# Reading a minibinder's interface with glia maturation factor beta

The starting design is an 88-residue minibinder that lays one strand along the edge of its target's beta sheet and sets two helices against the neighbouring surface. The target is glia maturation factor beta from Rhabditida, possibly one domain of it.

Target sequence: MASTDCELEEICDELPSQQPRYILISYKLAHSDGRESFPMCLIFYTPSDCSPDVQMLYAGSRNNLVKECELTKSLEIREVEELTKEMLDSKML

Starting design: QRLRAAANGNGPLVVRFGLFQDLRAIRERARRRFENGEAARVYGPRISAEELERLVRSMSPEERARRIRELVEMAREVIREYRRFAAQ

Here is the predicted structure of the unmutated complex.
Amino acid sequence: MASTDCELEEICDELPSQQPRYILISYKLAHSDGRESFPMCLIFYTPSDCSPDVQMLYAGSRNNLVKECELTKSLEIREVEELTKEMLDSKML
Amino acid sequence: QRLRAAANGNGPLVVRFGLFQDLRAIRERARRRFENGEAARVYGPRISAEELERLVRSMSPEERARRIRELVEMAREVIREYRRFAAQ
């Protein structure tokens, strides 16, 4: 658990405050029955300080990424603080 | 479950990217980390928000479509390579 939290903190520390990013992540998920899995998901980070033109281009490419990469899970966050292990766990379970 | 077990030595996959990245370099960094049994960690380009806005505003619809295709192709390759190593 601690190593997963450290990795997310590292990701968050390097996210730019005014630019969007796609984050393709597969992380260790602990299930209530004790099993572990490594789900894959796409996180679309779209900070509110991002210019509208940039935001629009990245939002348009998200659909192509999800469709063409056959991703089953995608999430959108607008604030770095939203990217937590608890949020990921709740969406992947 | 077997796929997870086969990838047990490989940490979580983390690839951060944007539309103005050196996509070949991103793929190579991710592949090297998979081969070393480490989480893949790849970061986007180092350009300012102002420079990014300028580039996007100057892009034609054709340039936008091309960049999106390049991004999709890179993501597909990274995912394919991850799945290949996980199956070993």
């Amino acid at each position: 658990m601690a190593s997963t939290d450290c990795e997310l903190e590292e990701i968050c520390d390097e996210l730019p405050s005014q630019q969007p990013r796609y984050i393709l992540i597969s992380y260790k998920l602990a299930h209530s029955d004790g099993r572990e899995s490594f789900p894959m998901c796409l996180i679309f980070y779209t900070p509110s300080d991002c210019s509208p033109d940039v935001q629009m281009l990245y939002a348009g490419s998200r659909n192509n990424l999800v469709k063409e990469c056959e991703l089953t899970k995608s999430l959108e966050i607008r604030e770095v603080e939203e990217l937590t292990k608890e949020m990921l766990d709740s969406k992947m379970l | 479950q077997r796929l997870r077990a086969a990838a047990n030595g490989n940490g979580p996959l983390v690839v951060r990217f944007g539309l103005f990245q050196d996509l070949r370099a991103i793929r190579e960094r991710a592949r090297r980390r998979f081969e070393n049994g480490e989480a893949a960690r790849v970061y986007g380009p180092r350009i300012s928000a102002e420079e990014l806005e300028r580039l996007v505003r100057s892009m034609s619809p054709e340039e936008r479509a091309r960049r999106i295709r390049e991004l999709v192709e890179m993501a597909r390759e990274v995912i394919r390579e991850y799945r290949r190593f996980a199956a070993q």

Target residues are always labelled as such; all others belong to the binder. In strand 1, L13, V15 and F17 form backbone hydrogen bonds with target S26, L24 and Y22. Helix 3 rests near target V54, while helix 4 runs along target S61 to C69.

All structures and effects described here come from computational prediction, and none is confirmed by experiment. Each mutant is built on and compared with the working design, the best so far.

## 1. G44W/M59I

G44W/M59I ranks about the same as the starting design and is not kept. In a loop where glycine has no steady contact, tryptophan reaches target L15 and R21. Position 59 loses a marginal contact with target L57, and R16 loses its hydrogen bond to the backbone of target I11. Gains and losses may cancel.

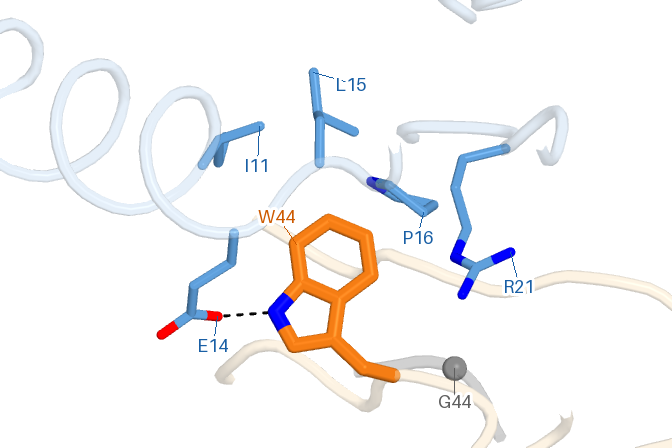
G44W near target L15 and R21, with the old residue in gray, the new in orange and target residues in blue. Throughout, dashed lines are the polar contacts of just the one model drawn; only those that persist from model to model count as bonds in the text.

## 2. L19I/I79E

L19I/I79E is a far poorer predicted binder. In the working design, loop residue L19 lies against target L57 and Y58, and I79 in helix 4 meets target L24, M40 and C69. The mutant cannot be placed reliably. A carboxylate in that nonpolar patch is plausibly costly, though L19I may contribute.

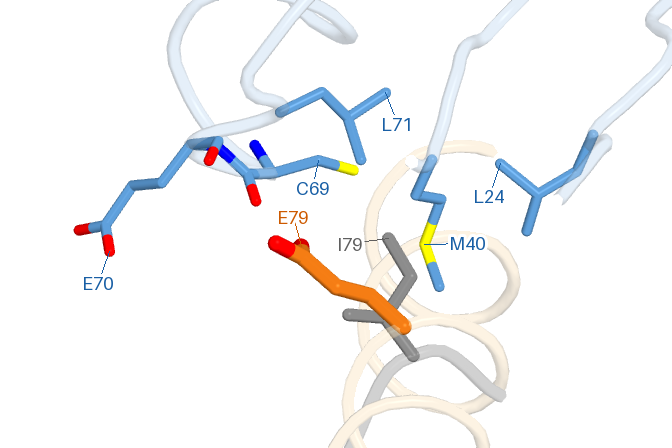
I79E among target L24, M40 and C69.

## 3. L19V/I68Q

The calculation disfavors L19V/I68Q. Valine shortens the side chain facing target L57 and Y58, while glutamine replaces a helix 4 isoleucine resting on target S61 and N64. Either could weaken packing, but the mutant's placement is uncertain.

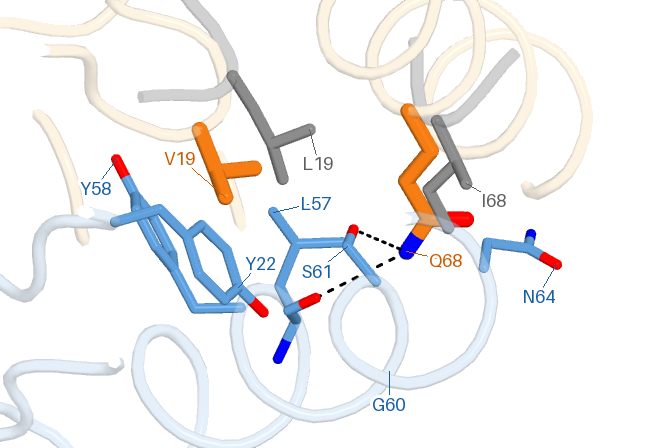
L19V and I68Q with target L57, Y58, S61 and N64.

## 4. A49P/A75P

A49P/A75P ranks far worse. A49 in helix 3 only grazes target Q18 and Q19, as A75 in helix 4 does target L65 and C69. No dependable complex emerges. Since proline lacks the amide hydrogen needed within a helix, backbone distortion is a likelier cause than lost contacts.

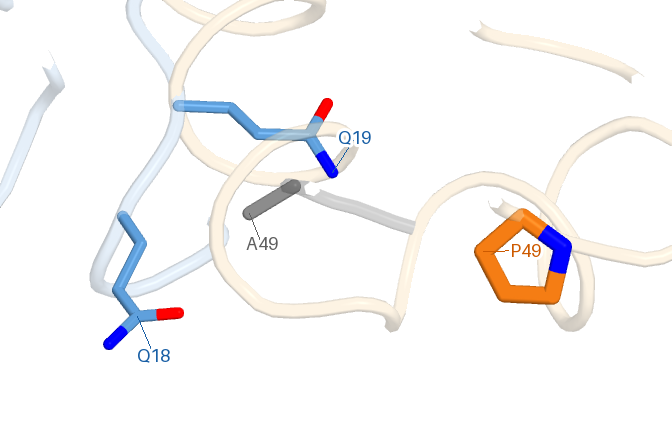
A49P beside target Q18 and Q19, with the mutant overlaid on the earlier design's pose.

## 5. L13Q/L52I

L13Q/L52I is a poorer predicted binder. L13 normally covers target L24 and S26, and L52 in helix 3 meets target Q19 and V54. Added polarity on the strand or altered branching in the helix could be responsible; the modelled complex is too uncertain to say.

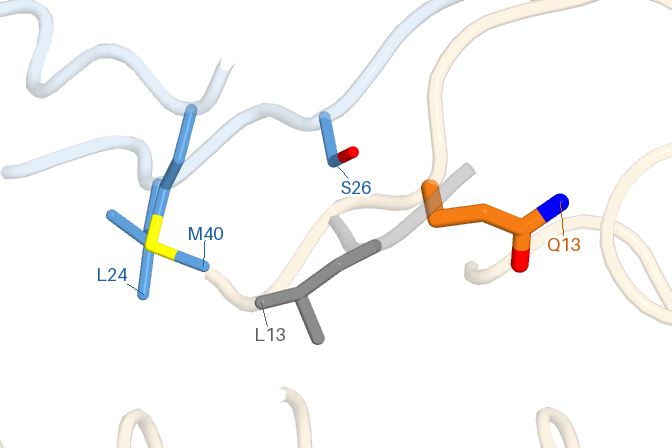
L13Q with target L24, S26 and M40.

## 6. A39P/S48R

A39P/S48R leaves the ranking essentially unchanged and is set aside. Both sites are in loops: proline just reaches target E7, and arginine skims target Q19 as serine does. R16 again loses its hydrogen bond to target I11, which suggests that bond is dispensable.

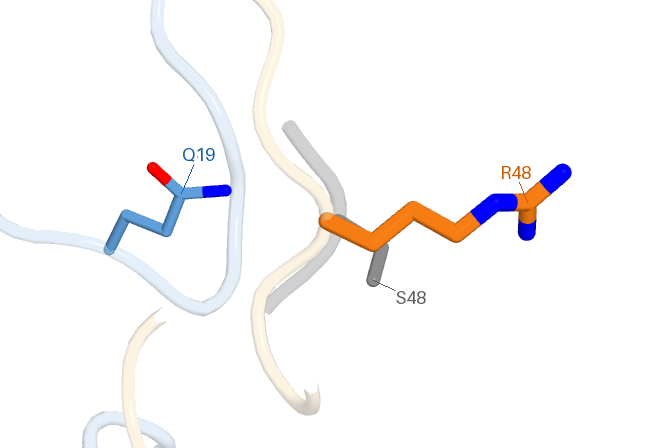
S48R beside target Q19.

## 7. F17Y

The single substitution F17Y ranks worse. F17 pairs with the backbone of target Y22 and sets its ring against target Y22 and L65. Although the mutant has no trustworthy pose, tyrosine adds only a hydroxyl, so this site probably lacks room or a hydrogen-bond partner for it.

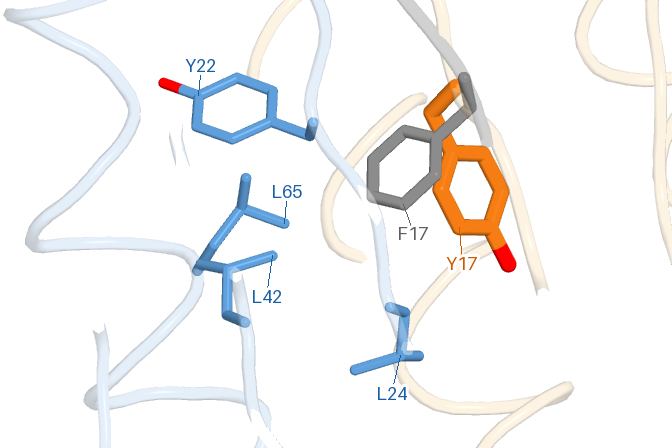
F17Y among target Y22, L24, L42 and L65.

## 8. L13I/R41Q

L13I/R41Q ranks about level with the working design and is not adopted. Isoleucine gives up leucine's packing but keeps the backbone hydrogen bond to target S26. In strand 2, glutamine loses the salt bridge from R41 to target E10. Neither lost interaction appears essential.

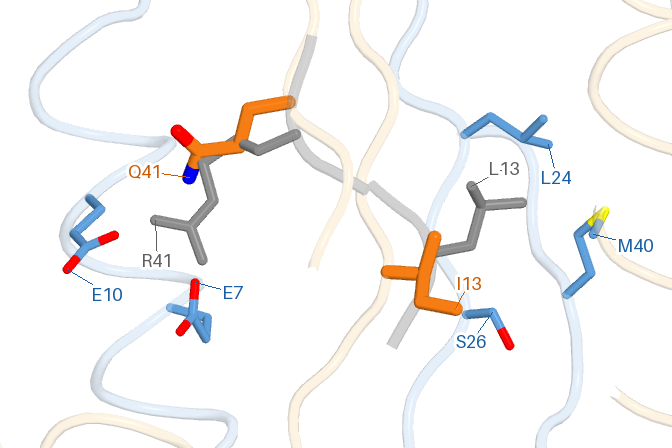
L13I and R41Q with target E7, E10, L24 and S26.

## 9. F20L/L71H

F20L/L71H is disfavored by the calculation. Loop residue F20 only brushes target Y58, whereas L71 in helix 4 sits against target Y22 and L65. Polar histidine may suit those neighbours poorly, but the pose is unreliable and F20L could share the blame.

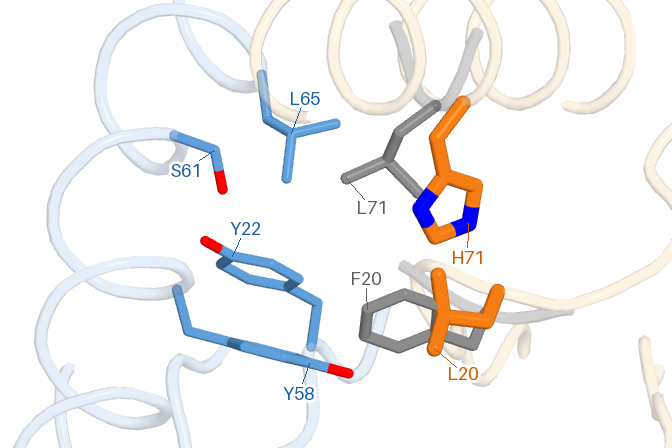
F20L and L71H with target Y22, Y58, S61 and L65.

## 10. A39Q/A75K

A39Q/A75K gives a far poorer predicted binder. A39 has no steady target contact, and A75 faces target L65 and C69. A long, charged lysine may not fit beneath helix 4, although this pair, lacking a reliable pose, cannot establish that.

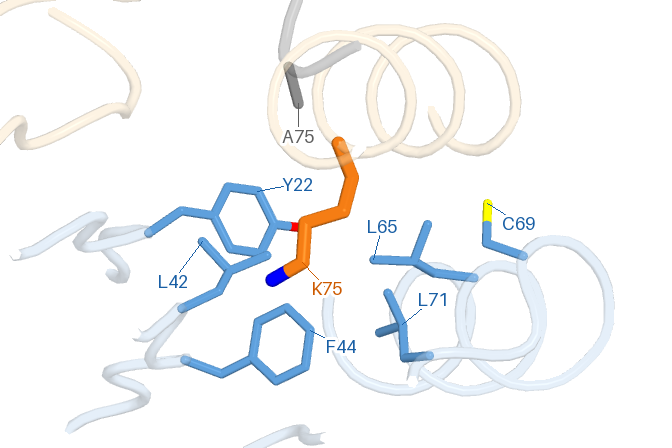
A75K among target Y22, L42, F44, L65 and C69.

## 11. F20L/A39P

F20L/A39P ranks worse. Position 20 loses its light touch on target Y58, and proline just reaches target E7. Contacts appear elsewhere, including a salt bridge from R41 to target E14, so the contacts do not readily explain the decline. A39P is tolerated in mutant 6, which points tentatively to F20L.

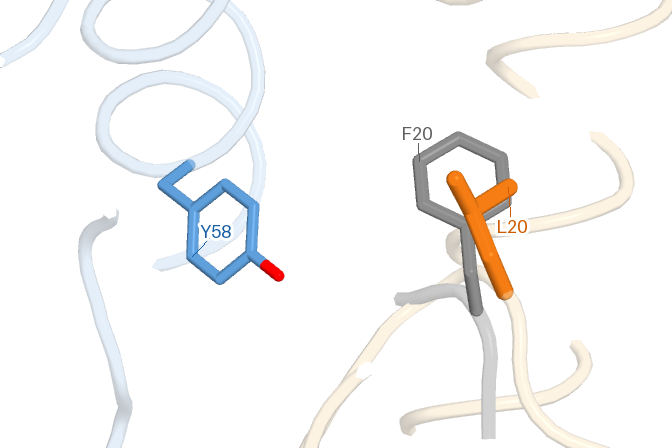
F20L beside target Y58.

## 12. L71K

L71K alone is a poorer predicted binder, so the starting design remains the working design. Lysine puts a charge where leucine meets target Y22 and L65, and the complex becomes uncertain. The likely penalty is stripping water from that charge.

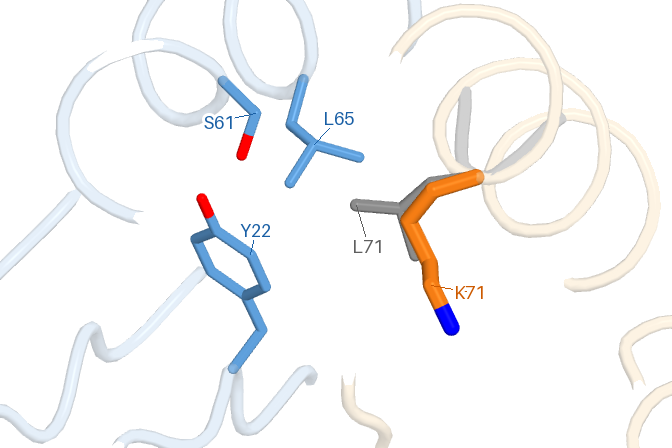
L71K with target Y22, S61 and L65.

## 13. R16D/R29E

R16D/R29E ranks better and becomes the working design. On strand 1, R16 forms a salt bridge with target E14; D16 forms one with target R21 instead. Replacing a positive charge near that arginine with a negative one plausibly helps. Elsewhere, L13 gains packing against target M40, and E53 hydrogen-bonds to target S51 while nearing the like-charged target D53. Position 29 in helix 2 makes no steady contact before or after, but its contribution cannot be excluded.

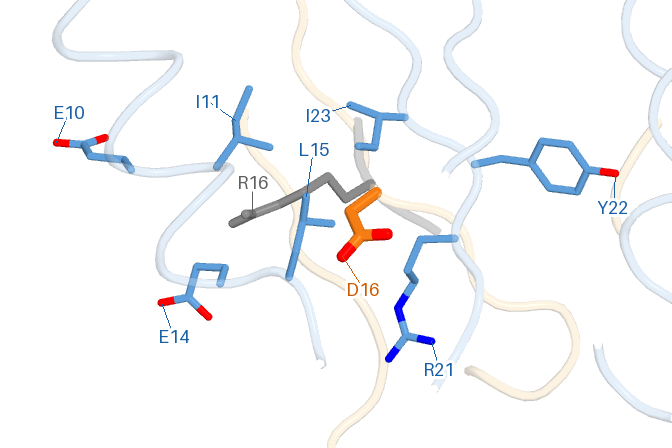
R16D with target I11, E14, R21 and I23.

## 14. R46P/A86L

The calculation favors R46P/A86L, and both substitutions carry forward. Near the end of helix 4, leucine reaches target F38, where alanine has no steady contact. Position 46 trades a faint contact with target E14 for one with target R21, and the backbone of nearby G44 now hydrogen-bonds to that arginine. Extra nonpolar contact and a stiffer loop could each help, despite the loss of the recent contacts with target M40 and S51.

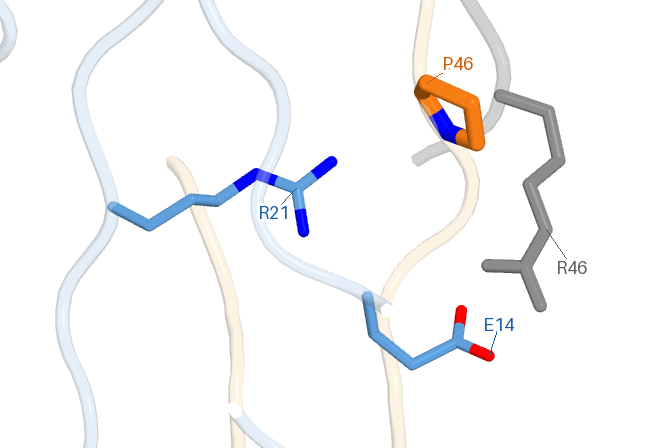
R46P near target E14 and R21.

## 15. G11L

G11L is a better predicted binder and joins the working design. In the loop before strand 1, glycine merely grazes target T4. Leucine nestles against target E7, L8, I25 and Y27, and its backbone hydrogen-bonds to target E7. Neighbouring N10 gains hydrogen bonds to target E7 and K28, while P12 and V14 give up target Y27 and I25, respectively. Leucine probably fills this largely hydrophobic patch better and anchors the loop.

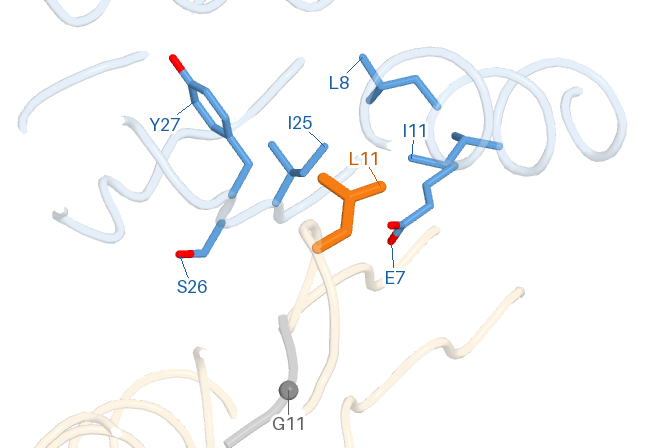
G11L among target E7, L8, I25 and Y27, with the old binder overlaid on the new pose.

## 16. Y43R

Y43R makes no appreciable difference to the ranking, so tyrosine stays. On strand 2, Y43 lies against target I11 and E14. Arginine loses the first contact but adds a salt bridge to the second, apparently an even trade.

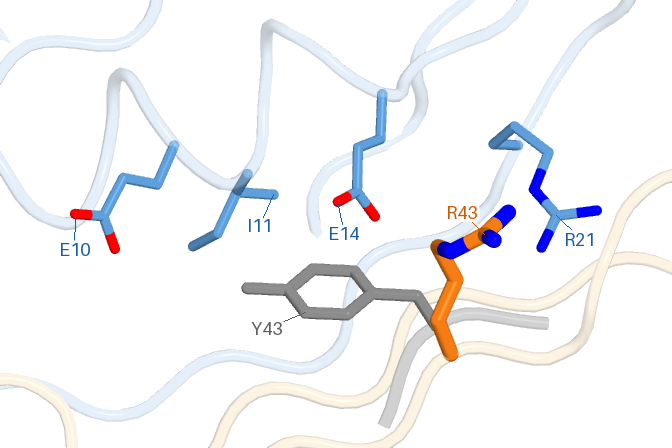
Y43R with target E10, I11, E14 and R21.

## 17. L71A/A75G

L71A/A75G ranks better and is kept. Both substitutions trim helix 4. Position 71 gives up its packing against target Y22 and L65, retaining only a light touch on the latter, and position 75 stays in marginal contact. L19 now meets target Y22 and F20 meets target L57, although F17 loses target L65. Less bulk may let the adjacent loop settle closer, but neither substitution is tested alone. The earlier histidine and lysine results at position 71 therefore need not reflect a requirement for leucine.

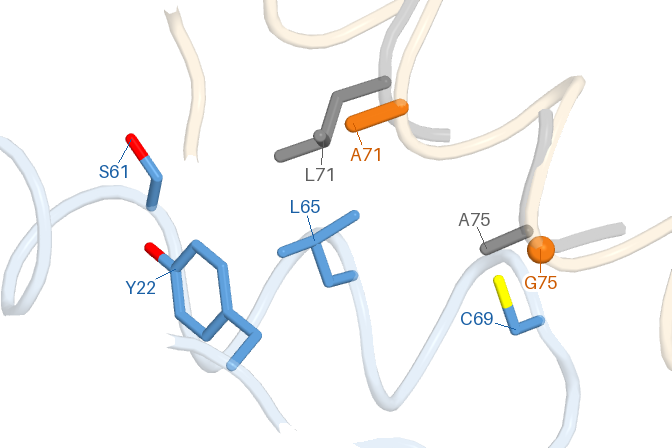
L71A and A75G with target Y22, S61, L65 and C69.

## The resulting design and the target's preferences

The best design carries G11L/R16D/R29E/R46P/L71A/A75G/A86L. It ranks far better than the start, and its interface is predicted with confidence.

Final sequence: QRLRAAANGNLPLVVDFGLFQDLRAIREEARRRFENGEAARVYGPPISAEELERLVRSMSPEERARRIREAVEMGREVIREYRRFLAQ

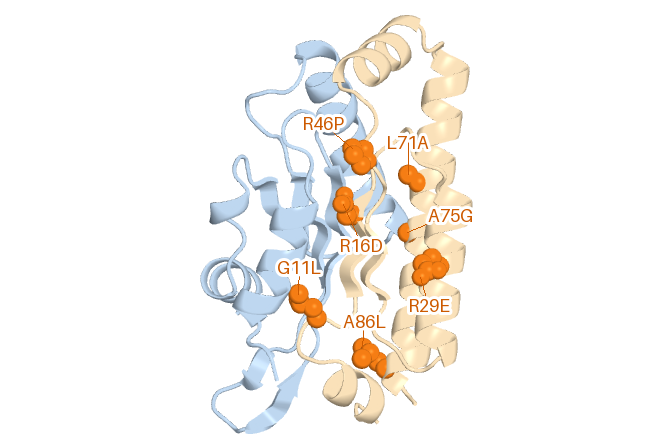
The whole final complex, with the target pale blue, the binder pale orange and side chains that differ from the start as orange spheres.

The predictions favor a binder whose residues 13, 15 and 17 pair with the target's sheet edge, surrounded by nonpolar packing. Leucine at 11 against target L8, I25 and Y27, and phenylalanine over tyrosine at 17, have support from single substitutions. Paired substitutions suggest retaining L19 and F20 near target L57 and Y58, and I79 against target L24 and M40. They also point to an acidic residue at 16 facing target R21, proline at 46, leucine at 86 against target F38, and small residues at 71 and 75.

The calculation disfavors lysine at 71. With less certainty about the individual substitutions, it also argues against proline within the contacting helices and against polar or charged side chains at 13, 68, 75 and 79.